Reading an antibody interface with a TfoX N-terminal domain protein

The target is a TfoX N-terminal domain-containing protein from Bacteroidota: MTPAELYFTTLIELIPDAQPGKMFGALCMKMPNGKSGAMFWKDHLVVRLQGKEMEMALALSGARIFEPMEGRPMNGWVQVPFAHKNKWMAFAKQSAATAALLEKKPAKKKK

The starting binder is an antibody Fv with a heavy and a light chain: VH: QVQLVQSGAEVKKPGASVKVSCKAFGYISEFDYIHWVRQAPGQGLEWVGWIVPHFDVTRYAQKFQGRVTMTRDTSISTAYMELSRLRSDDTAVYYCARMPSPLLPGKNNYWGQGTMVTVSS VL: DIQMTQSPSSVSASVGDRVTIACQASQSVSNYLNWYQQRPGKAPQLLIYKASNLQSGVPSRFSGSGSGTDFTLTINSLQPEDFATYYCQQVYSATRTFGGGTKLEIK

This is the structural model for those sequences.
Amino acid sequence: MTPAELYFTTLIELIPDAQPGKMFGALCMKMPNGKSGAMFWKDHLVVRLQGKEMEMALALSGARIFEPMEGRPMNGWVQVPFAHKNKWMAFAKQSAATAALLEKKPAKKKK
Amino acid sequence: QVQLVQSGAEVKKPGASVKVSCKAFGYISEFDYIHWVRQAPGQGLEWVGWIVPHFDVTRYAQKFQGRVTMTRDTSISTAYMELSRLRSDDTAVYYCARMPSPLLPGKNNYWGQGTMVTVSS
Amino acid sequence: DIQMTQSPSSVSASVGDRVTIACQASQSVSNYLNWYQQRPGKAPQLLIYKASNLQSGVPSRFSGSGSGTDFTLTINSLQPEDFATYYCQQVYSATRTFGGGTKLEIK
Repeated sequence: MTPAELYFTTLIELIPDAQPGKMFGALCMKMPNGKSGAMFWKDHLVVRLQGKEMEMALALSGARIFEPMEGRPMNGWVQVPFAHKNKWMAFAKQSAATAALLEKKPAKKKK
Repeated sequence: QVQLVQSGAEVKKPGASVKVSCKAFGYISEFDYIHWVRQAPGQGLEWVGWIVPHFDVTRYAQKFQGRVTMTRDTSISTAYMELSRLRSDDTAVYYCARMPSPLLPGKNNYWGQGTMVTVSS
Repeated sequence: DIQMTQSPSSVSASVGDRVTIACQASQSVSNYLNWYQQRPGKAPQLLIYKASNLQSGVPSRFSGSGSGTDFTLTINSLQPEDFATYYCQQVYSATRTFGGGTKLEIK
């Protein structure tokens, strides 16, 4: 486990209602609604951000739109290098809160 | 070097609340955990929860969800545990402790002196 | 929350004996398991972290082993100061869990 992965694993403990999970085979934060609040990819934090938070993230050296496969960017997702670990908590909290809000539409499991 | 000092013993009636303080002396990192652990007379250790004071993030054992609140005042390096709707089986010594974290697995081995909380009619 | 089961609940032994204490988790906790010692009337103290690493200042007669669900604490050549209660604790989950404890008494 790299220092970056250990740091991300710790963040899972700190983010409200987050549980460890997998997305594309990568470690992620699963929210209670099943959506991914954040992901760990090649020593980067991968988060869904909007507006000013996305602009702030993209201004960081080495940050870019998440592109797990060449030519296939995931718009709305940004990868943030471990060099900016001091920003990871704030970005992850925002991304998790956004993921939880997207799932407040009609319940998928109401039967 | 690092020391945790807790508030004094408390005697409460059933249905009341208790708030125990834990003042930390020494360095506190942004991932520093303050744990609360209780021990009823003659019984084992029971983890109540933790707070990370820097981020104001908490986790509670499921048994205490809805009855426990952990807070902090970073200006005086103090964490608090409040337990509500007390019952006689909440009688215990309550410890605060700095325990190892996932980032620092061999660091932080400091316990407060314990606070006896007695719940009796 | 992950359940931790310690055995035996108590053990009677003499100075110089070798004692082994077991701890079992209800699911894998990898090597994220700590051992604590509690002497009568004192707060618990960390003995071993990450299953097998001695905390600074802990005598080498203490050792830990195991991973996954099954762990052991071994005390070689017991000393008078080792008569205490020992607790395992999983730190794999955000909601930590202690074992029920093992009281080590003088025979």

Binder residues are labelled heavy or light, and numbering runs sequentially along each chain, not by an antibody scheme. Every structure here is predicted, and every effect comes from comparing computed interfaces, with nothing measured.

The site centres on a helix near the target's N terminus, which leads into a loop from I15 to A18 and then a strand. In the starting design, target E13 forms a salt bridge with light R96 and a hydrogen bond with heavy Y33, while heavy R59 bonds to its backbone. Heavy W50, V52, F55 and V57 gather around target L14, and heavy F31 rests on target Y7 and T10. Each variant is made from, and compared with, the best design so far, called the working design.

Does light A94Q reduce the binder's predicted hold on the target? No, the modelled hold becomes far firmer. The alanine, in CDR-L3, only leans on target E13. Glutamine keeps that contact and hydrogen bonds to the backbone of target I12, E13, I15 and A18. The end of a helix often exposes backbone groups, and an amide on a flexible arm probably suits them well. The pose also shifts, bringing heavy P102 against target E13, heavy L103 against target P20 and light Y92 against target Q19. The mutation is carried forward.

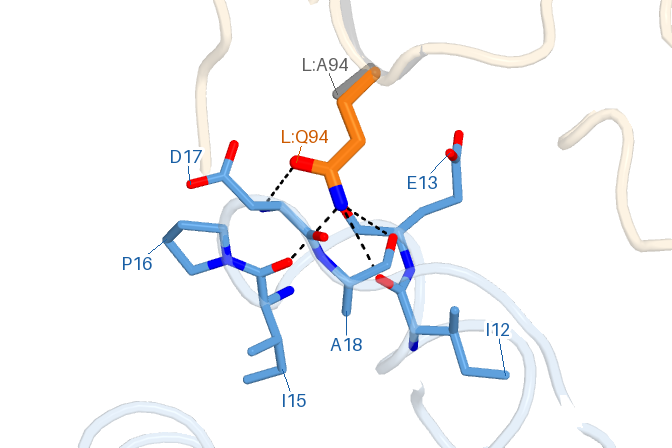
Light A94Q is shown with the old binder laid onto the new pose, the old side chain gray, the new one orange, and target I12, E13 and I15 to A18 blue. Dashes in these pictures mark polar contacts in a single prediction; the discussion ignores those that don't recur across predictions.

After light Y92L, is the binder expected to bind more or less avidly? Apparently neither; predicted binding looks unchanged. This CDR-L3 tyrosine lies against target Q19 and bonds to it through its own backbone. With leucine the bond is absent, but the side chain touches both Q19 and P20 of the target, which may be an even trade. The working design keeps tyrosine.

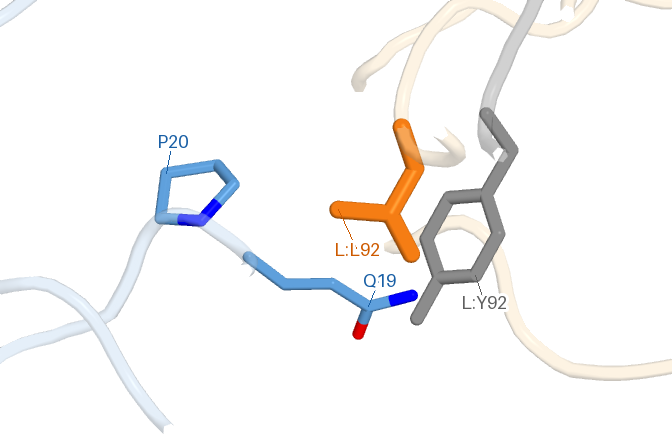
Light Y92L is shown beside target Q19 and P20.

Suppose light Y92Q/Q94I were introduced. What would happen to binding? It is predicted to weaken greatly. The variant cannot be placed reliably on the target, so there are no new contacts to read. Isoleucine has no polar group to replace the bonds from light Q94 to the target backbone, which is a plausible cause, but the change to light Y92, beside target Q19, may share the blame. Neither mutation is kept.

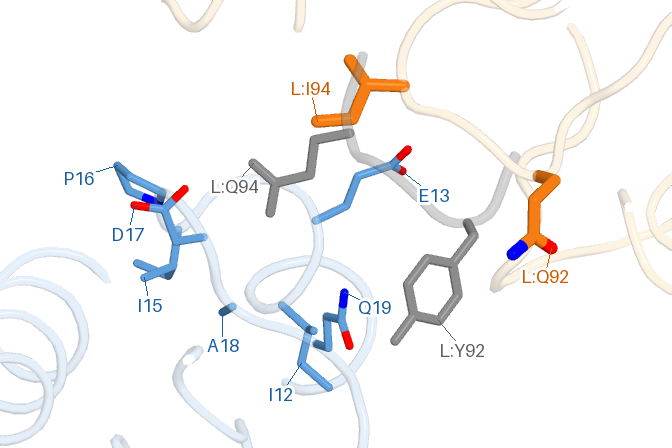
Light Y92Q/Q94I is shown with target I12, E13 and I15 to Q19.

Is it fair to say that heavy Y33F outperforms the working design? Yes, it is predicted to bind better. Removing the hydroxyl from this CDR-H1 ring removes its hydrogen bond to target E13, but the ring stays against E13 and now meets target L14. Heavy S101 takes up a bond to target E13, while heavy P102 loses touch with it. The glutamate evidently has other polar partners, and a plain ring may sit more comfortably beside the leucine. The mutation joins the working design.

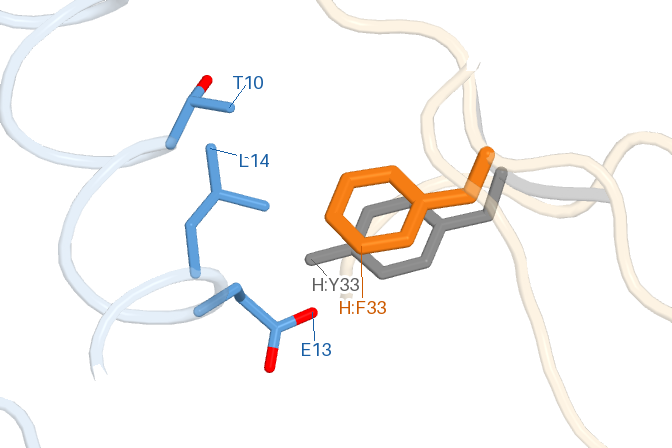
Heavy Y33F is shown with target T10, E13 and L14.

Does heavy L103Y loosen the binder's modelled grip? Yes, the predicted grip is reduced. The leucine, in CDR-H3, touches target T9, I12, E13 and P20, and tyrosine keeps all but E13. Neighbouring contacts rearrange: the bond from heavy S101 to target E13 disappears, heavy R59 leaves target P16, and heavy L104 moves from target T9 to M1. New contacts from heavy W50 and light Y32 do not make up the difference. The larger ring may fit awkwardly here, and leucine stays.

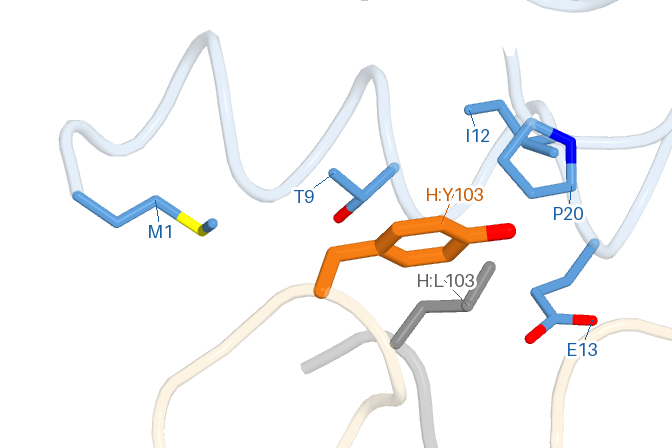
Heavy L103Y is shown with target M1, T9, I12, E13 and P20.

After heavy R59M, does the modelled binder bind more or less avidly? Far less avidly, the prediction says. In the working design this CDR-H2 arginine bonds to the backbone of target L14 and lies against target P16. Methionine makes no lasting contact, and light Q94 also loses its bond to target I12. A long side chain seems insufficient without a tip that can donate a hydrogen bond. Arginine is retained.

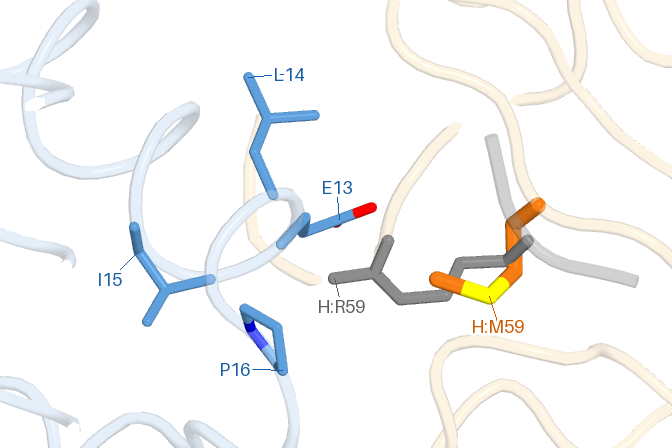
Heavy R59M is shown with target E13, L14, I15 and P16.

Suppose the binder carried heavy F31H/V52N. How would binding respond? It is predicted to improve. In CDR-H1, histidine keeps the phenylalanine's contacts with target L6 and Y7 and turns simple contact with target T10 into a hydrogen bond. In CDR-H2, asparagine touches target L14 as valine does. Among other shifts, heavy W50 moves from target L14 to E13, light Y32 meets target P20, and heavy S101 gives up its bond to target E13. A polar ring beside a threonine hydroxyl is an appealing explanation, but neither mutation is tested alone. Both are carried forward.

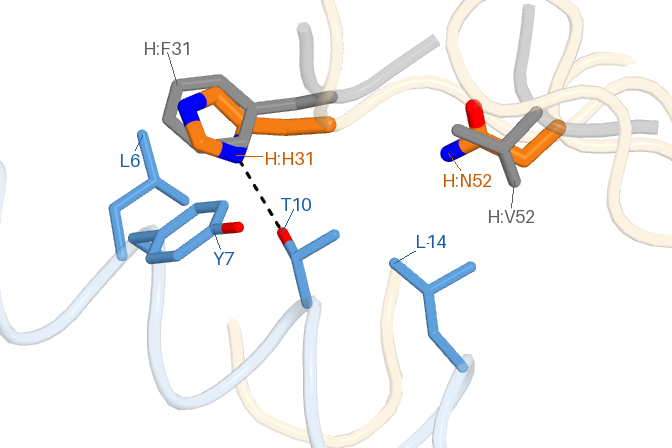
Heavy F31H/V52N is shown with target L6, Y7, T10 and L14.

Can we say that heavy F33L/light Y92L outperforms the working design? No, predicted binding is on par. Heavy F33 touches target T10, E13 and L14, whereas leucine reaches only E13. At light 92, either residue covers target Q19 and P20. In this pairing, at least, the ring's wider reach appears dispensable. The working design stays as it is.

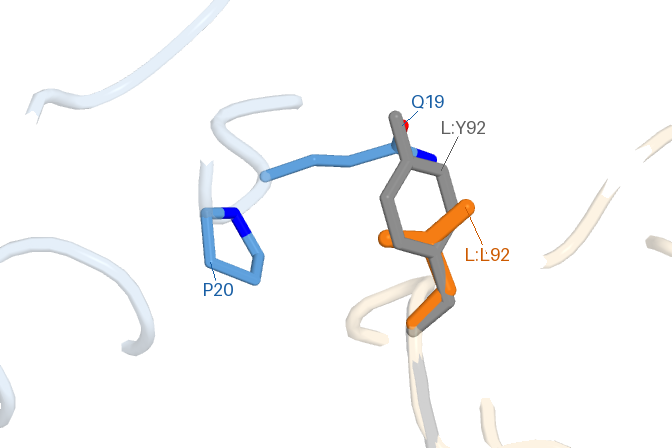
Light Y92L, part of this variant, is shown with target Q19 and P20.

Does heavy L103S weaken the computed hold on the target? No, the predicted hold is about the same. Leucine now spans target T9, P20 and L27, while serine meets only T9, and heavy L104 loses target M1. Set beside the tyrosine result, this suggests that the position tolerates losing bulk more readily than gaining it. The mutation is not adopted.

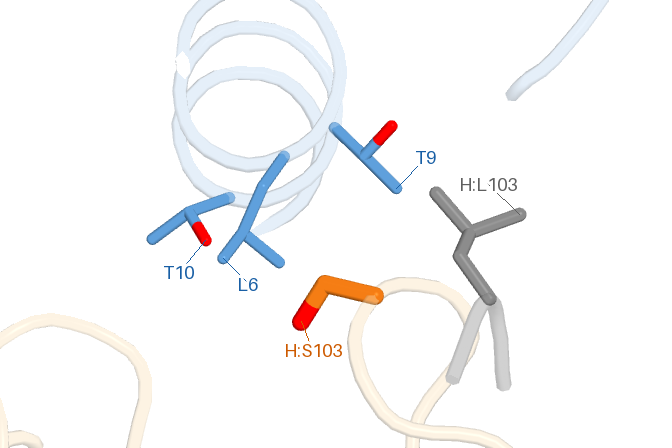
Heavy L103S is shown with target L6, T9 and T10, the old binder laid onto the new pose.

With heavy V57I, is predicted binding tighter or looser? Neither, it seems. Both side chains sit in CDR-H2 against target L14, and with isoleucine heavy W50 also returns to that residue. There appears to be room for the extra carbon but little reward for it, so valine remains.

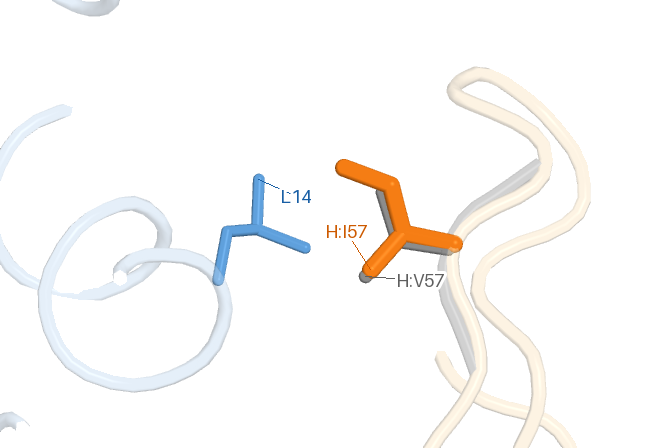
Heavy V57I is shown beside target L14.

Suppose heavy L104V/light Y92L were introduced. What would become of binding? Little change is predicted. In CDR-H3, the shorter valine keeps target M1 but no longer reaches target L6, and leucine at light 92 preserves the contacts with target Q19 and P20. The touch between heavy L104 and target L6 probably contributes little. Neither mutation goes forward.

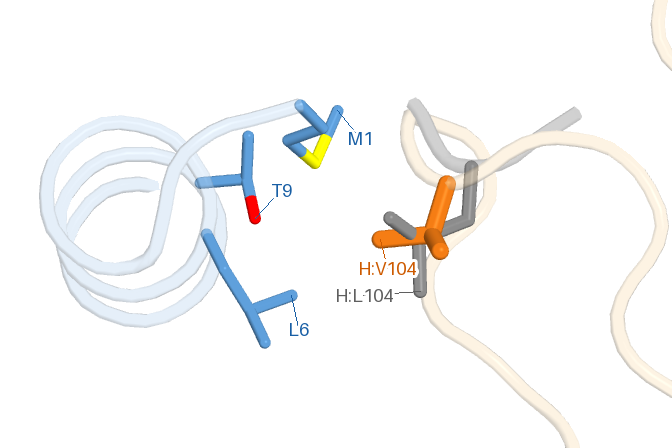
Heavy L104V is shown with target M1, L6 and T9.

Is it accurate to say that light Q27Y beats the working design? No, the two are level in predicted binding. The glutamine, in CDR-L1, has no consistent contact with the target, and tyrosine only grazes target K108. Light Y92 gains a hydrogen bond to target Q19 without evident benefit. Light 27 seems too peripheral to matter much, and glutamine stays.

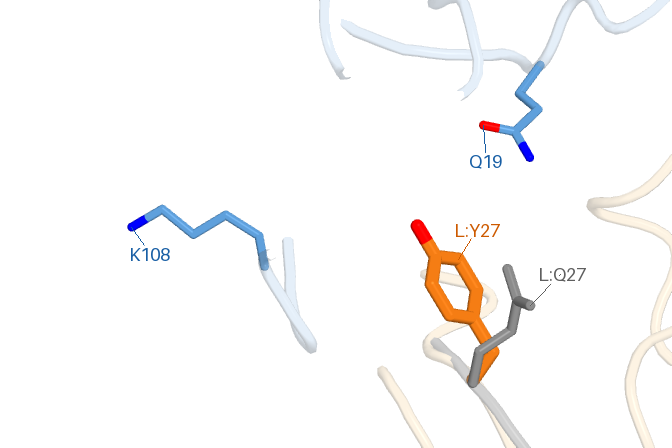
Light Q27Y is shown with target Q19 and K108.

Does light Y32F reduce how well the modelled binder holds on? No, the predicted hold is unaffected. Either ring at this CDR-L1 position rests on target P20. Aromatic faces pair well with proline, and the hydroxyl apparently adds little. The working design is unchanged.

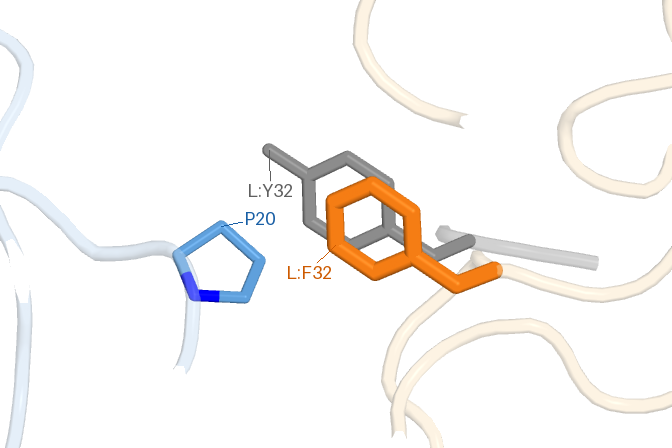
Light Y32F is shown beside target P20.

After heavy H31V/F55M, is binding expected to be more or less avid? It is computed to be far less avid. Valine still touches target L6, Y7 and T10 but cannot make the histidine's hydrogen bond to T10. In CDR-H2, heavy F55 bridges target Y7, L14 and M89, whereas methionine keeps only L14. A broad ring probably covers that hydrophobic patch better than a flexible chain, but either loss, or both, could explain the drop. The pair is discarded.

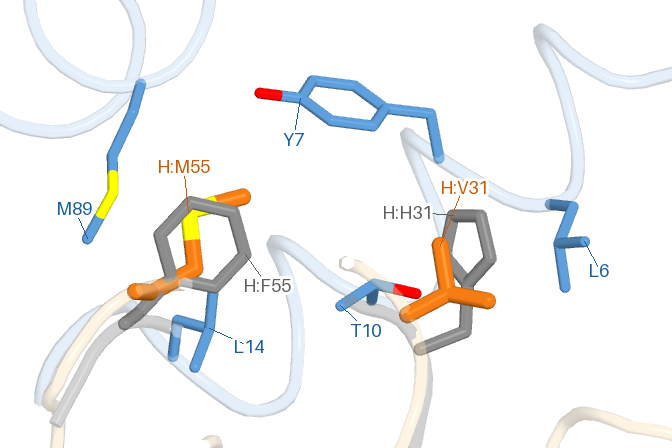
Heavy H31V/F55M is shown with target L6, Y7, T10, L14 and M89.

Suppose light Y92L were made alone in the present working design. What would happen to binding? The prediction shows hardly any change. Leucine lies against target Q19 and P20 just as tyrosine does, so this stretch of strand does not seem to require an aromatic partner. Tyrosine is kept.

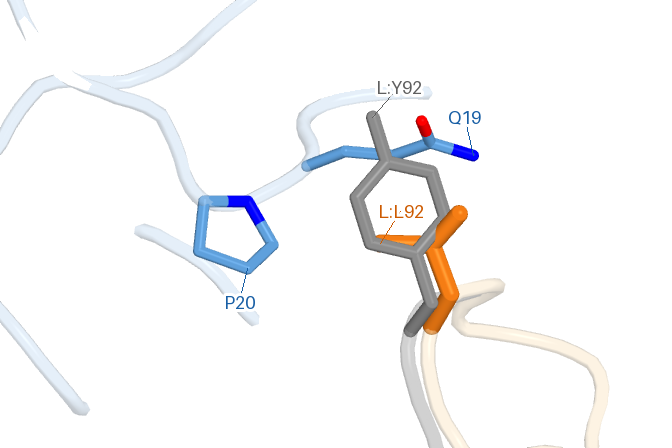
Light Y92L is shown against target Q19 and P20.

Is it fair to say that light Q94V outperforms the working design? No, its predicted binding falls far short. Glutamine bonds to the backbone of target I12, E13, I15, D17 and A18, while valine merely brushes E13. Light Y92 also loses target P20, and contacts regained by heavy W50 and S101 do not compensate. Together with the alanine comparison, this points to the amide and its reach as what the site favors. Glutamine stays.

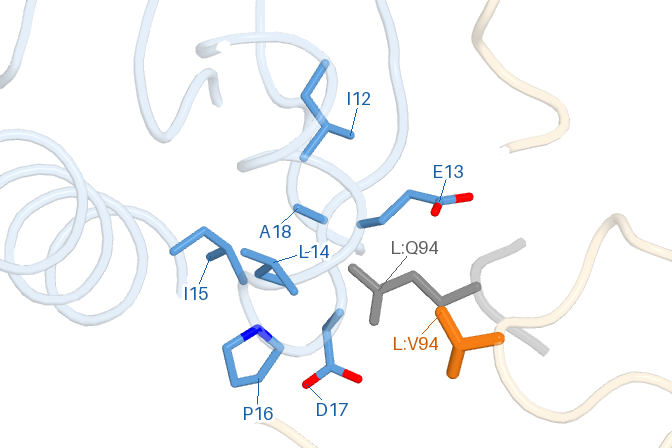
Light Q94V is shown with target I12 through A18.

Does heavy R59Y lessen the predicted hold on the target? Yes, the modelled hold is reduced. The arginine's bond to the backbone of target L14 gives way to a tyrosine bond to the backbone of target D17, and light Q94 loses its bond to target A18. As with methionine, replacing arginine also disturbs the glutamine. Its positive charge may additionally suit the carbonyls at the helix end. The mutation is set aside.

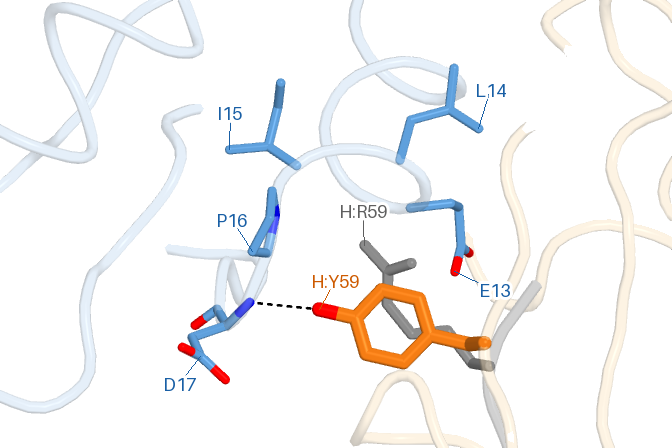
Heavy R59Y is shown with target E13 through D17.

After light Y92F, does the modelled binder bind more or less avidly? Apparently neither; computed binding is much the same. Phenylalanine keeps the contacts with target Q19 and P20, so the hydroxyl seems unnecessary. The mutation is not carried forward.

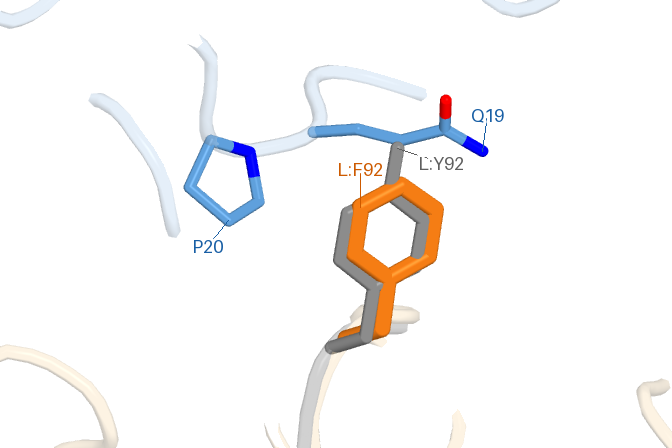
Light Y92F is shown with target Q19 and P20.

The best design overall combines heavy F31H/Y33F/V52N with light A94Q. Its interface is modelled with confidence, and it is predicted to bind far better than the start.

Its sequence is: VH: QVQLVQSGAEVKKPGASVKVSCKAFGYISEHDFIHWVRQAPGQGLEWVGWINPHFDVTRYAQKFQGRVTMTRDTSISTAYMELSRLRSDDTAVYYCARMPSPLLPGKNNYWGQGTMVTVSS VL: DIQMTQSPSSVSASVGDRVTIACQASQSVSNYLNWYQQRPGKAPQLLIYKASNLQSGVPSRFSGSGSGTDFTLTINSLQPEDFATYYCQQVYSQTRTFGGGTKLEIK

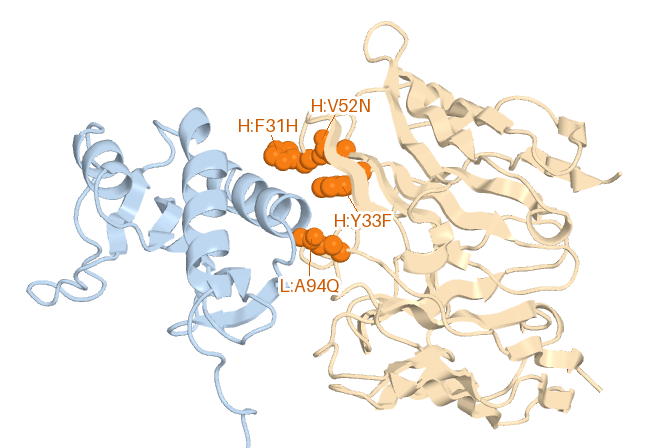
The whole final complex is shown with the target pale blue, the binder pale orange and the side chains that differ from the start as orange spheres.

Against this target, the predictions most clearly favor long polar side chains that bond to the backbone where the helix turns into a loop: glutamine at light 94 and arginine at heavy 59. Along the helix, they favor phenylalanine over tyrosine at heavy 33, beside target E13 and L14. They also favor heavy H31 bonding to target T10, heavy N52 beside target L14, and the ring of heavy F55 across target Y7, L14 and M89, although these positions are tested only in pairs. Salt bridges from light R96 to target E13 and from heavy E30 to target K85 appear in the best design, but no variant probes them.

The edges are more forgiving. Light 92 accepts tyrosine, phenylalanine or leucine, and the substitutions tried at light 27, light 32, heavy 57 and heavy 104 leave predicted binding about the same. The predictions argue against nonpolar side chains at light 94, methionine or tyrosine at heavy 59, a bulky tyrosine at heavy 103, and giving up heavy H31 and F55 together.